# Mutating a minibinder against a Methanoculleus plasmid stabilization system protein

The target is a plasmid stabilization system protein from Methanoculleus.

Target sequence: MYALIYSPGAQKDVAGLPRDMAVRIHTSLKKIKADLYNHVRKLEGSFAVPLYSYRIGQYRCILTIEDNKLVIFVVEIGYKNISRKY

Starting binder sequence: SHANFLFLDPDTFVVPSPKKYPEAQKRFMAMLKSDDAPQVFENLSKEMKKTGDPIKTLKKVLKKTKNKAPKKALKALIKVAKKLEAQ

Here is the predicted structure of the unmutated complex.
Amino acid sequence: MYALIYSPGAQKDVAGLPRDMAVRIHTSLKKIKADLYNHVRKLEGSFAVPLYSYRIGQYRCILTIEDNKLVIFVVEIGYKNISRKY
Amino acid sequence: SHANFLFLDPDTFVVPSPKKYPEAQKRFMAMLKSDDAPQVFENLSKEMKKTGDPIKTLKKVLKKTKNKAPKKALKALIKVAKKLEAQ
């Protein structure tokens, strides 16, 4: 089973959200662990590791996924336009 | 709160603050790269579901852990957790 891990930046991002939205995002991330690749979109670009985007309402989560370590690492959470940075 | 040390819930983890706990953060990141990381996180989740206690959980998993990087990470996390409990 994948471990879900929040980066320090993602933790700060969540702290800046309304509590109900923070709960909704967290619950949604836990739910997709069982069917991960059907819910995420791979970001285009030359990254050191593959990056994925997962959309929840007006927000997006930027993730790394390490299948051989069974880790979903949450890099950043922001308003839906954050994908432009990647 | 969402800012709980290490465990957001029994099967979800948070990286230690690099500003507040730089050694614990460094050791945690090294643990993520170890070959037994999947087993360590699975054990942490299973024990946290049983105990509900971060320090007891970390100590129990440390006893089961053989590889250096996860052992060093777990020891560093216990040290931080004890400091937080004392506050």

Every structure here, and every gain, loss or tie in binding, is computed rather than measured.

## H2N/F13Y

Does H2N/F13Y make the complex less stable than it is with the starting design, our first reference? Yes, it is predicted to be less stable. Binder position 2 makes no lasting contact either way. Y13 keeps F13's backbone hydrogen bonds to target L4 and Y6 and still rests against A3, but loses I5. With two mutations, we cannot yet blame either.

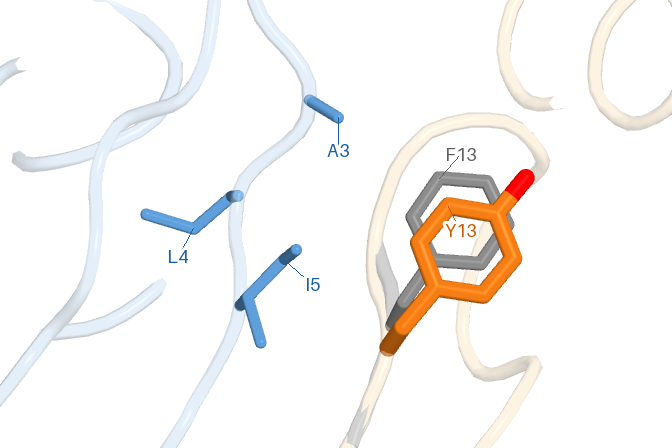
F13Y beside target A3, L4 and I5, with the old side chain in gray, the new one in orange and target residues in blue. Dashes in these pictures mark polar contacts in a single prediction; the discussion ignores those that don't recur across predictions.

## F13Y

Is F13Y alone predicted to be the better binder? No, it is predicted to be worse. The binder strand still pairs with the target backbone, but the ring leaves both target A3 and I5. Tyrosine adds only a hydroxyl, so this nonpolar patch probably suits a polar group poorly.

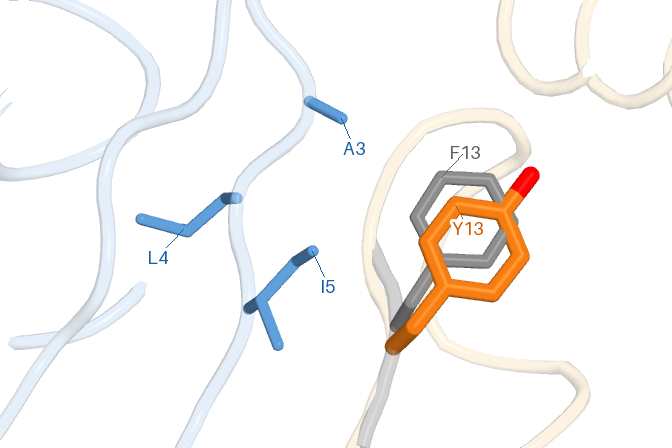
F13Y with target A3, L4 and I5.

## L8H/F28W

Would trading the reference for L8H/F28W improve our hit? No, the prediction is a large setback. In a binder loop, L8 lies against target Y6 and H26, whereas H8 finds no steady partner. W28, in the second helix, meets target I5 just as F28 does. Contacts appear near the binder's N-terminus while those to target L4 from T12 and to target F73 from M29 vanish, suggesting a shifted pose that either mutation could cause.

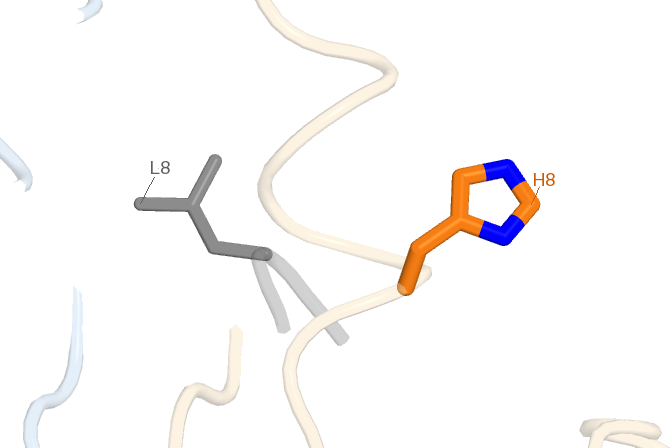
L8H, with the old binder laid onto the new pose and no target residue near enough to draw.

## F41L

Would F41L leave the binder binding any differently? Yes, it is predicted to bind more strongly. F41, in the third helix, touches target A3 and I5. Leucine keeps only A3, while binder L32 now reaches I5. The smaller nonpolar side chain may let the helices settle better against the target strand. This mutant becomes the reference.

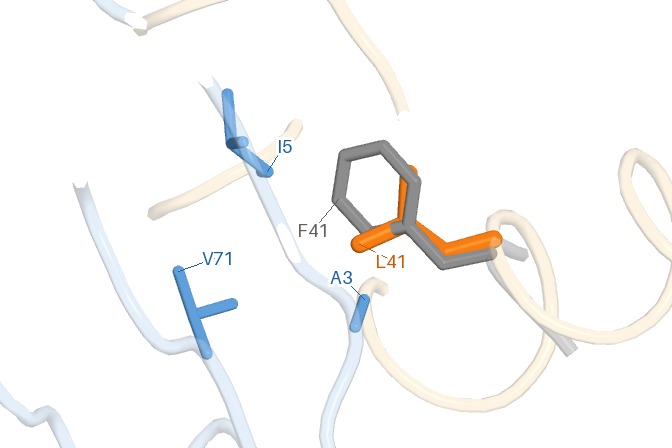
F41L with target A3, I5 and V71.

## N4L/D9N

If we swap in N4L/D9N, does the binder hold on any differently? Yes, its predicted hold is far weaker. N4, in the first helix, has a backbone-mediated hydrogen bond with target Q11, which leucine only grazes. In the loop, N9 keeps D9's hydrogen bond to target H26 but, lacking charge, loses the salt bridge to K30. Either polar loss could matter.

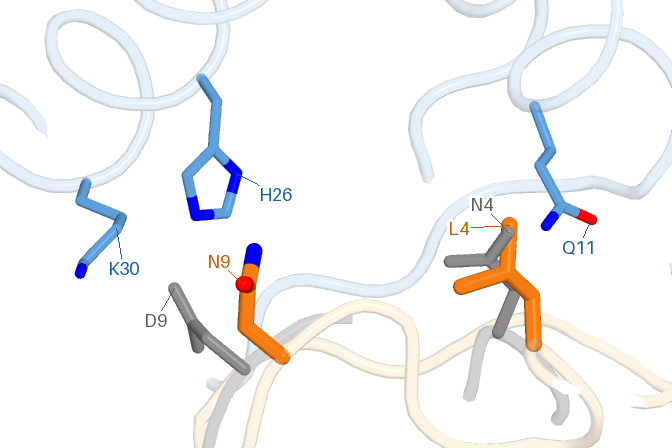
D9N and N4L with target Q11, H26 and K30.

## D11N/F13H

Does D11N/F13H destabilize the association? Yes, the computed association is far less stable. In the reference, binder D11 forms a salt bridge with target K30, and F13 covers target A3 and I5. The mutant cannot be placed reliably, so its contacts are unknown. Removing the charge and making the ring polar are both plausible costs.

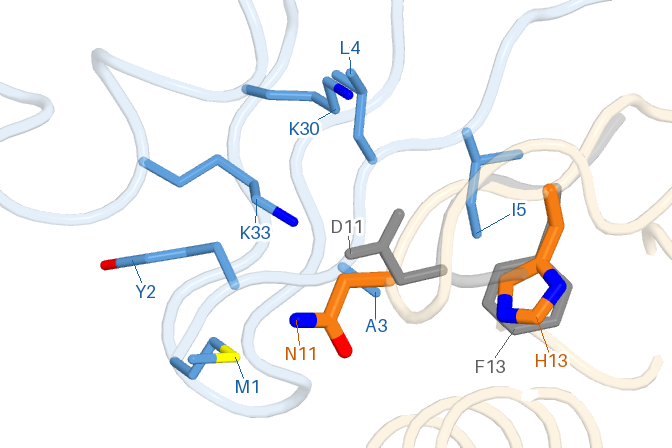
F13H and D11N with target residues including A3, L4, I5, K30 and K33.

## T12W

Is T12W expected to bind better? No, it is expected to bind far worse. T12, on the binder strand, nestles among target L4, Y6 and H26. Tryptophan yields no trustworthy pose, perhaps because its bulk cannot fit there while the strands stay paired.

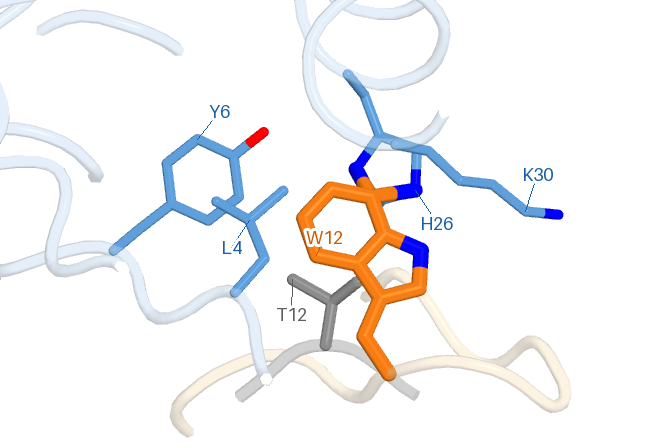
T12W with target L4, Y6, H26 and K30.

## V14F/P38R

Would moving to V14F/P38R improve our hit? Yes, it is a predicted improvement. On the binder strand, V14 touches only target Q11, while F14 also reaches the aromatic Y6. In the third helix, R38 adds target L70 to proline's contact with K69.

Hydrogen bonds involving backbone also appear from binder D11, V15 and L32 to target L4, Q11 and K69, respectively, although binder D11 and D35 lose their salt bridges. Both longer side chains may help by covering more surface, but we cannot divide the credit. Both join F41L in the reference.

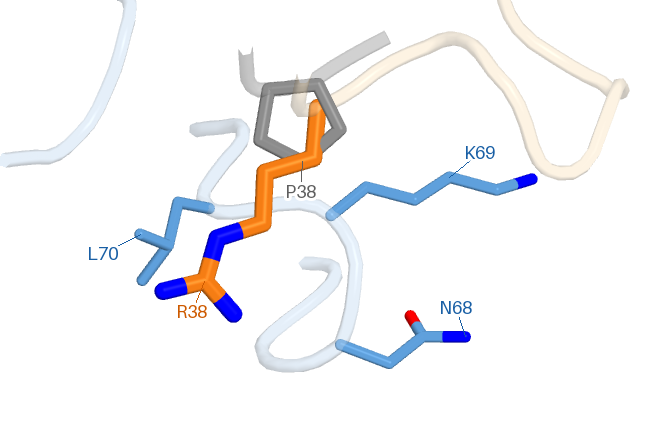
P38R with target N68, K69 and L70.

## T12I

Would T12I change how the binder binds? Yes, predicted binding is much weaker. Isoleucine keeps target L4 and Y6 but touches K30 in place of H26, and binder D9 loses its hydrogen bond to that histidine. Even a modest enlargement, with loss of the hydroxyl, seems to upset this partly polar corner.

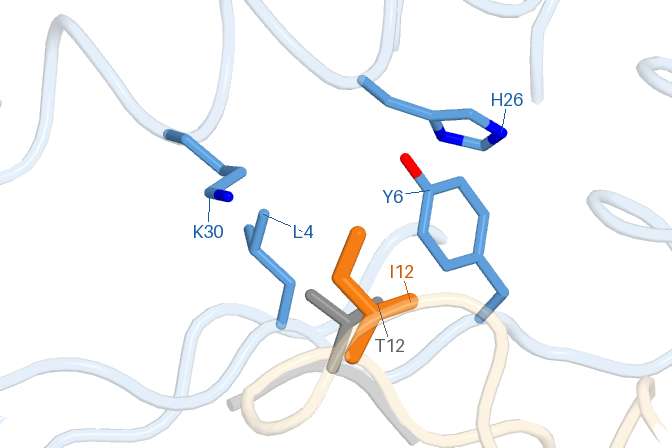
T12I with target L4, Y6, H26 and K30.

## F14I

With F14I swapped in, does the binder grip any differently? Yes, its modelled grip loosens. Isoleucine touches the same target residues, Y6 and Q11, while binder L41 loses a contact it has with target I5 in the current reference. A flat ring may fit against Y6 better, though the unchanged local partners do not establish that.

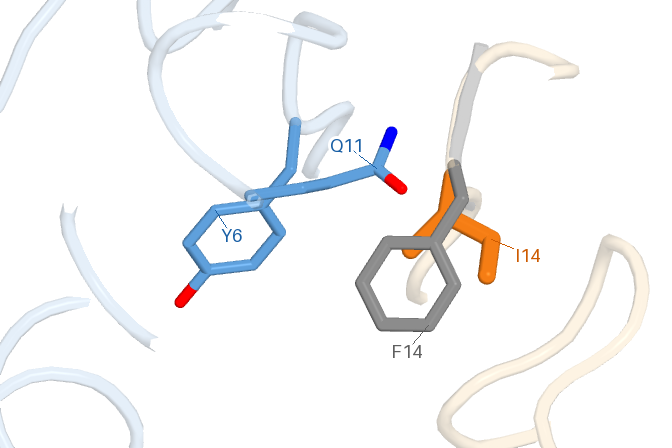
F14I with target Y6 and Q11.

## M29H

Does M29H make the complex less stable? Yes, predicted stability falls. From the second helix, both methionine and histidine reach target F73, while target I5 gains binder F28 and loses L41. A flexible, nonpolar chain probably suits the F73 ring better than a polar imidazole does.

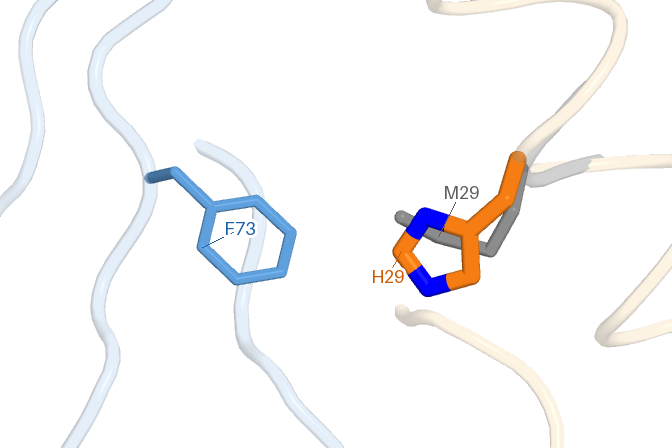
M29H with target F73.

## F13N

Is F13N predicted to outperform the reference? No, it is predicted to bind much worse. F13 covers target A3 and I5 in the middle of the strand pairing, and with asparagine there is no dependable arrangement to inspect. A small polar amide is presumably a poor partner for those nonpolar side chains.

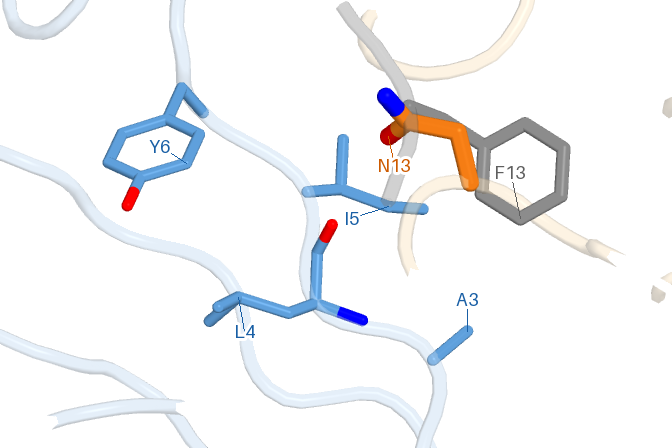
F13N with target A3, L4, I5 and Y6.

## F13Y/R38P

Would adopting F13Y/R38P give us a better hit? No, it is a predicted setback. Restoring binder P38 gives up target L70, and binder L32 and A37 lose their contacts with target K69. Here Y13 retains target A3 and I5 along with the backbone bonds. Tyrosine has already fared worse alone, but either mutation may contribute this time.

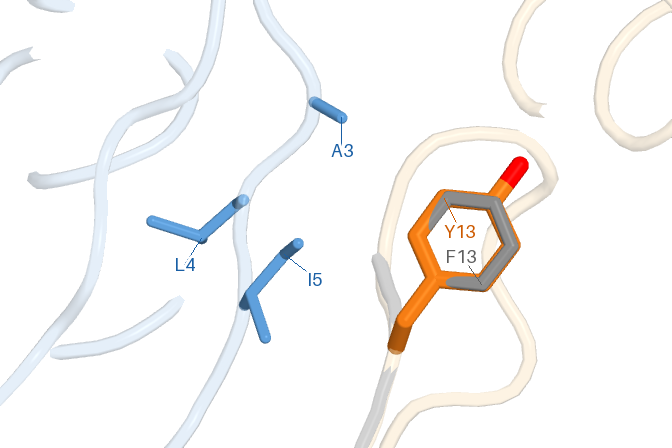
F13Y beside target A3, L4 and I5.

## T12Y

Would T12Y bind any differently from the reference? Yes, far more weakly, by prediction. Threonine's place among target L4, Y6 and H26 is well defined, whereas this mutant's whole pose is uncertain. Together with tryptophan and isoleucine, tyrosine suggests that the site has little room to spare.

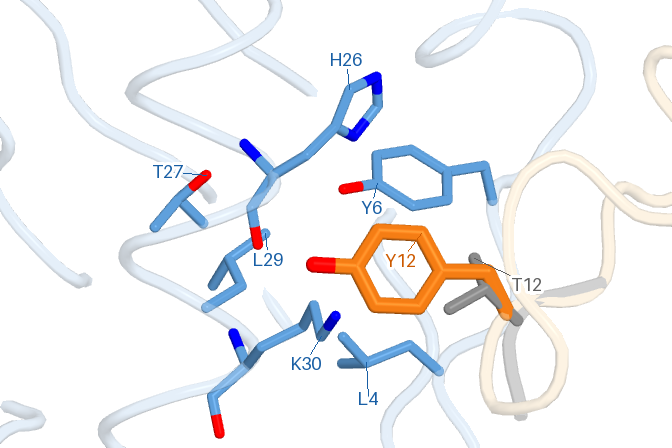
T12Y with target L4, Y6, H26, T27, L29 and K30.

## P18M/R38Y

If we bring in P18M/R38Y, does the binder's hold change? Yes, it is predicted to weaken greatly. P18, in the loop after the binder strand, leans on target P8, and methionine makes no lasting contact. Y38 keeps arginine's partners, target K69 and L70. Binder F13 also loses target A3, and M29 loses target F73, so the disturbance spreads, though its source is not isolated.

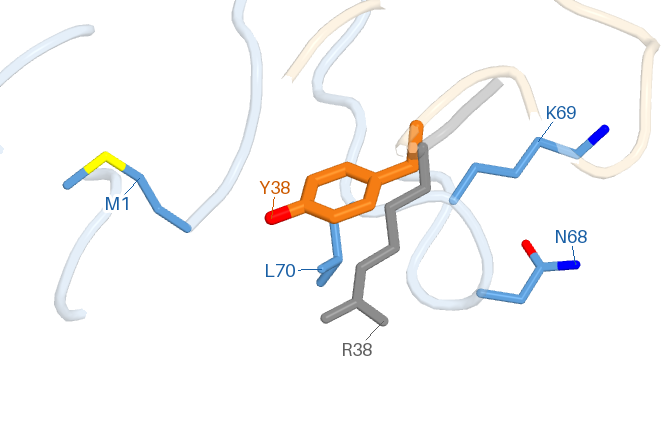
R38Y with target M1, N68, K69 and L70.

## L8Q

Does L8Q make the association less stable? No, predicted stability is about the same. Glutamine gives up leucine's contact with target H26, and binder T12 slips off target L4. The leucine therefore seems dispensable in this background, but with nothing gained, the reference keeps it.

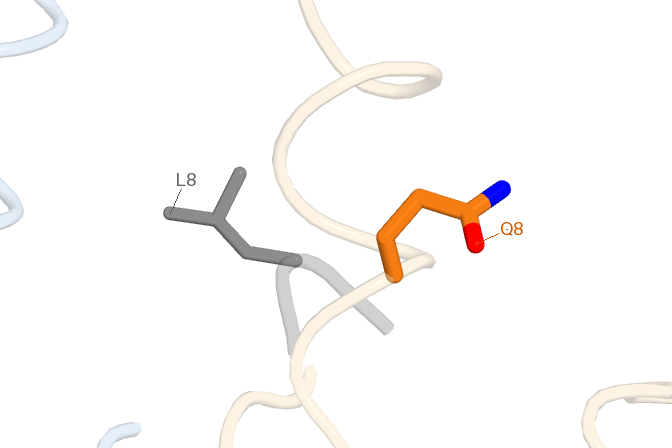
L8Q, with the old binder overlaid on the new pose and no target residue close enough to show.

## What does this target want from a binder?

The best design overall carries V14F/P38R/F41L. It is predicted to bind better than the start, and its interface is modelled with confidence.

Final sequence: SHANFLFLDPDTFFVPSPKKYPEAQKRFMAMLKSDDARQVLENLSKEMKKTGDPIKTLKKVLKKTKNKAPKKALKALIKVAKKLEAQ

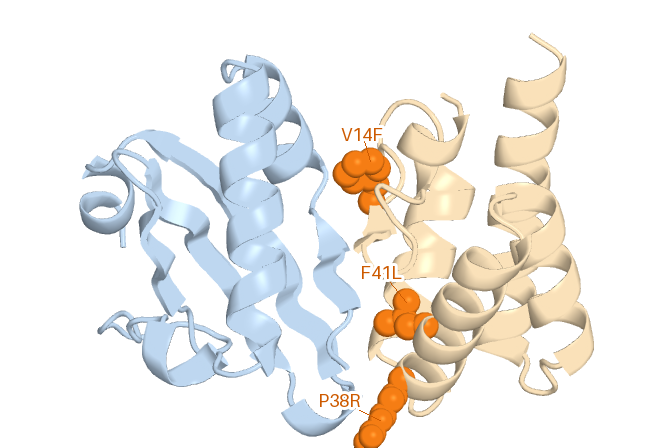
The final complex, with the target in pale blue, the binder in pale orange and the side chains that differ from the start as orange spheres.

The predictions favor a binder strand paired with the target's own, with backbone hydrogen bonds from binder D11, F13 and V15 to target L4 and Y6. Along it, they favor a small threonine at 12, phenylalanine at 13 over target A3 and I5, and phenylalanine rather than isoleucine at 14 beside target Y6 and Q11.

From the helices, they favor nonpolar packing: M29 against target F73, and leucine rather than phenylalanine at 41 against target A3 and I5. The best design also sets R38 against target K69 and L70, P18 against target P8, and D9 beside target H26 and K30, though these positions are only ever mutated alongside another. Binder position 8 tolerates glutamine.

The predictions argue against larger side chains at binder position 12 and against polar groups at 13 or 29, even when the replacement keeps the same backbone bonds or touches the same target residue.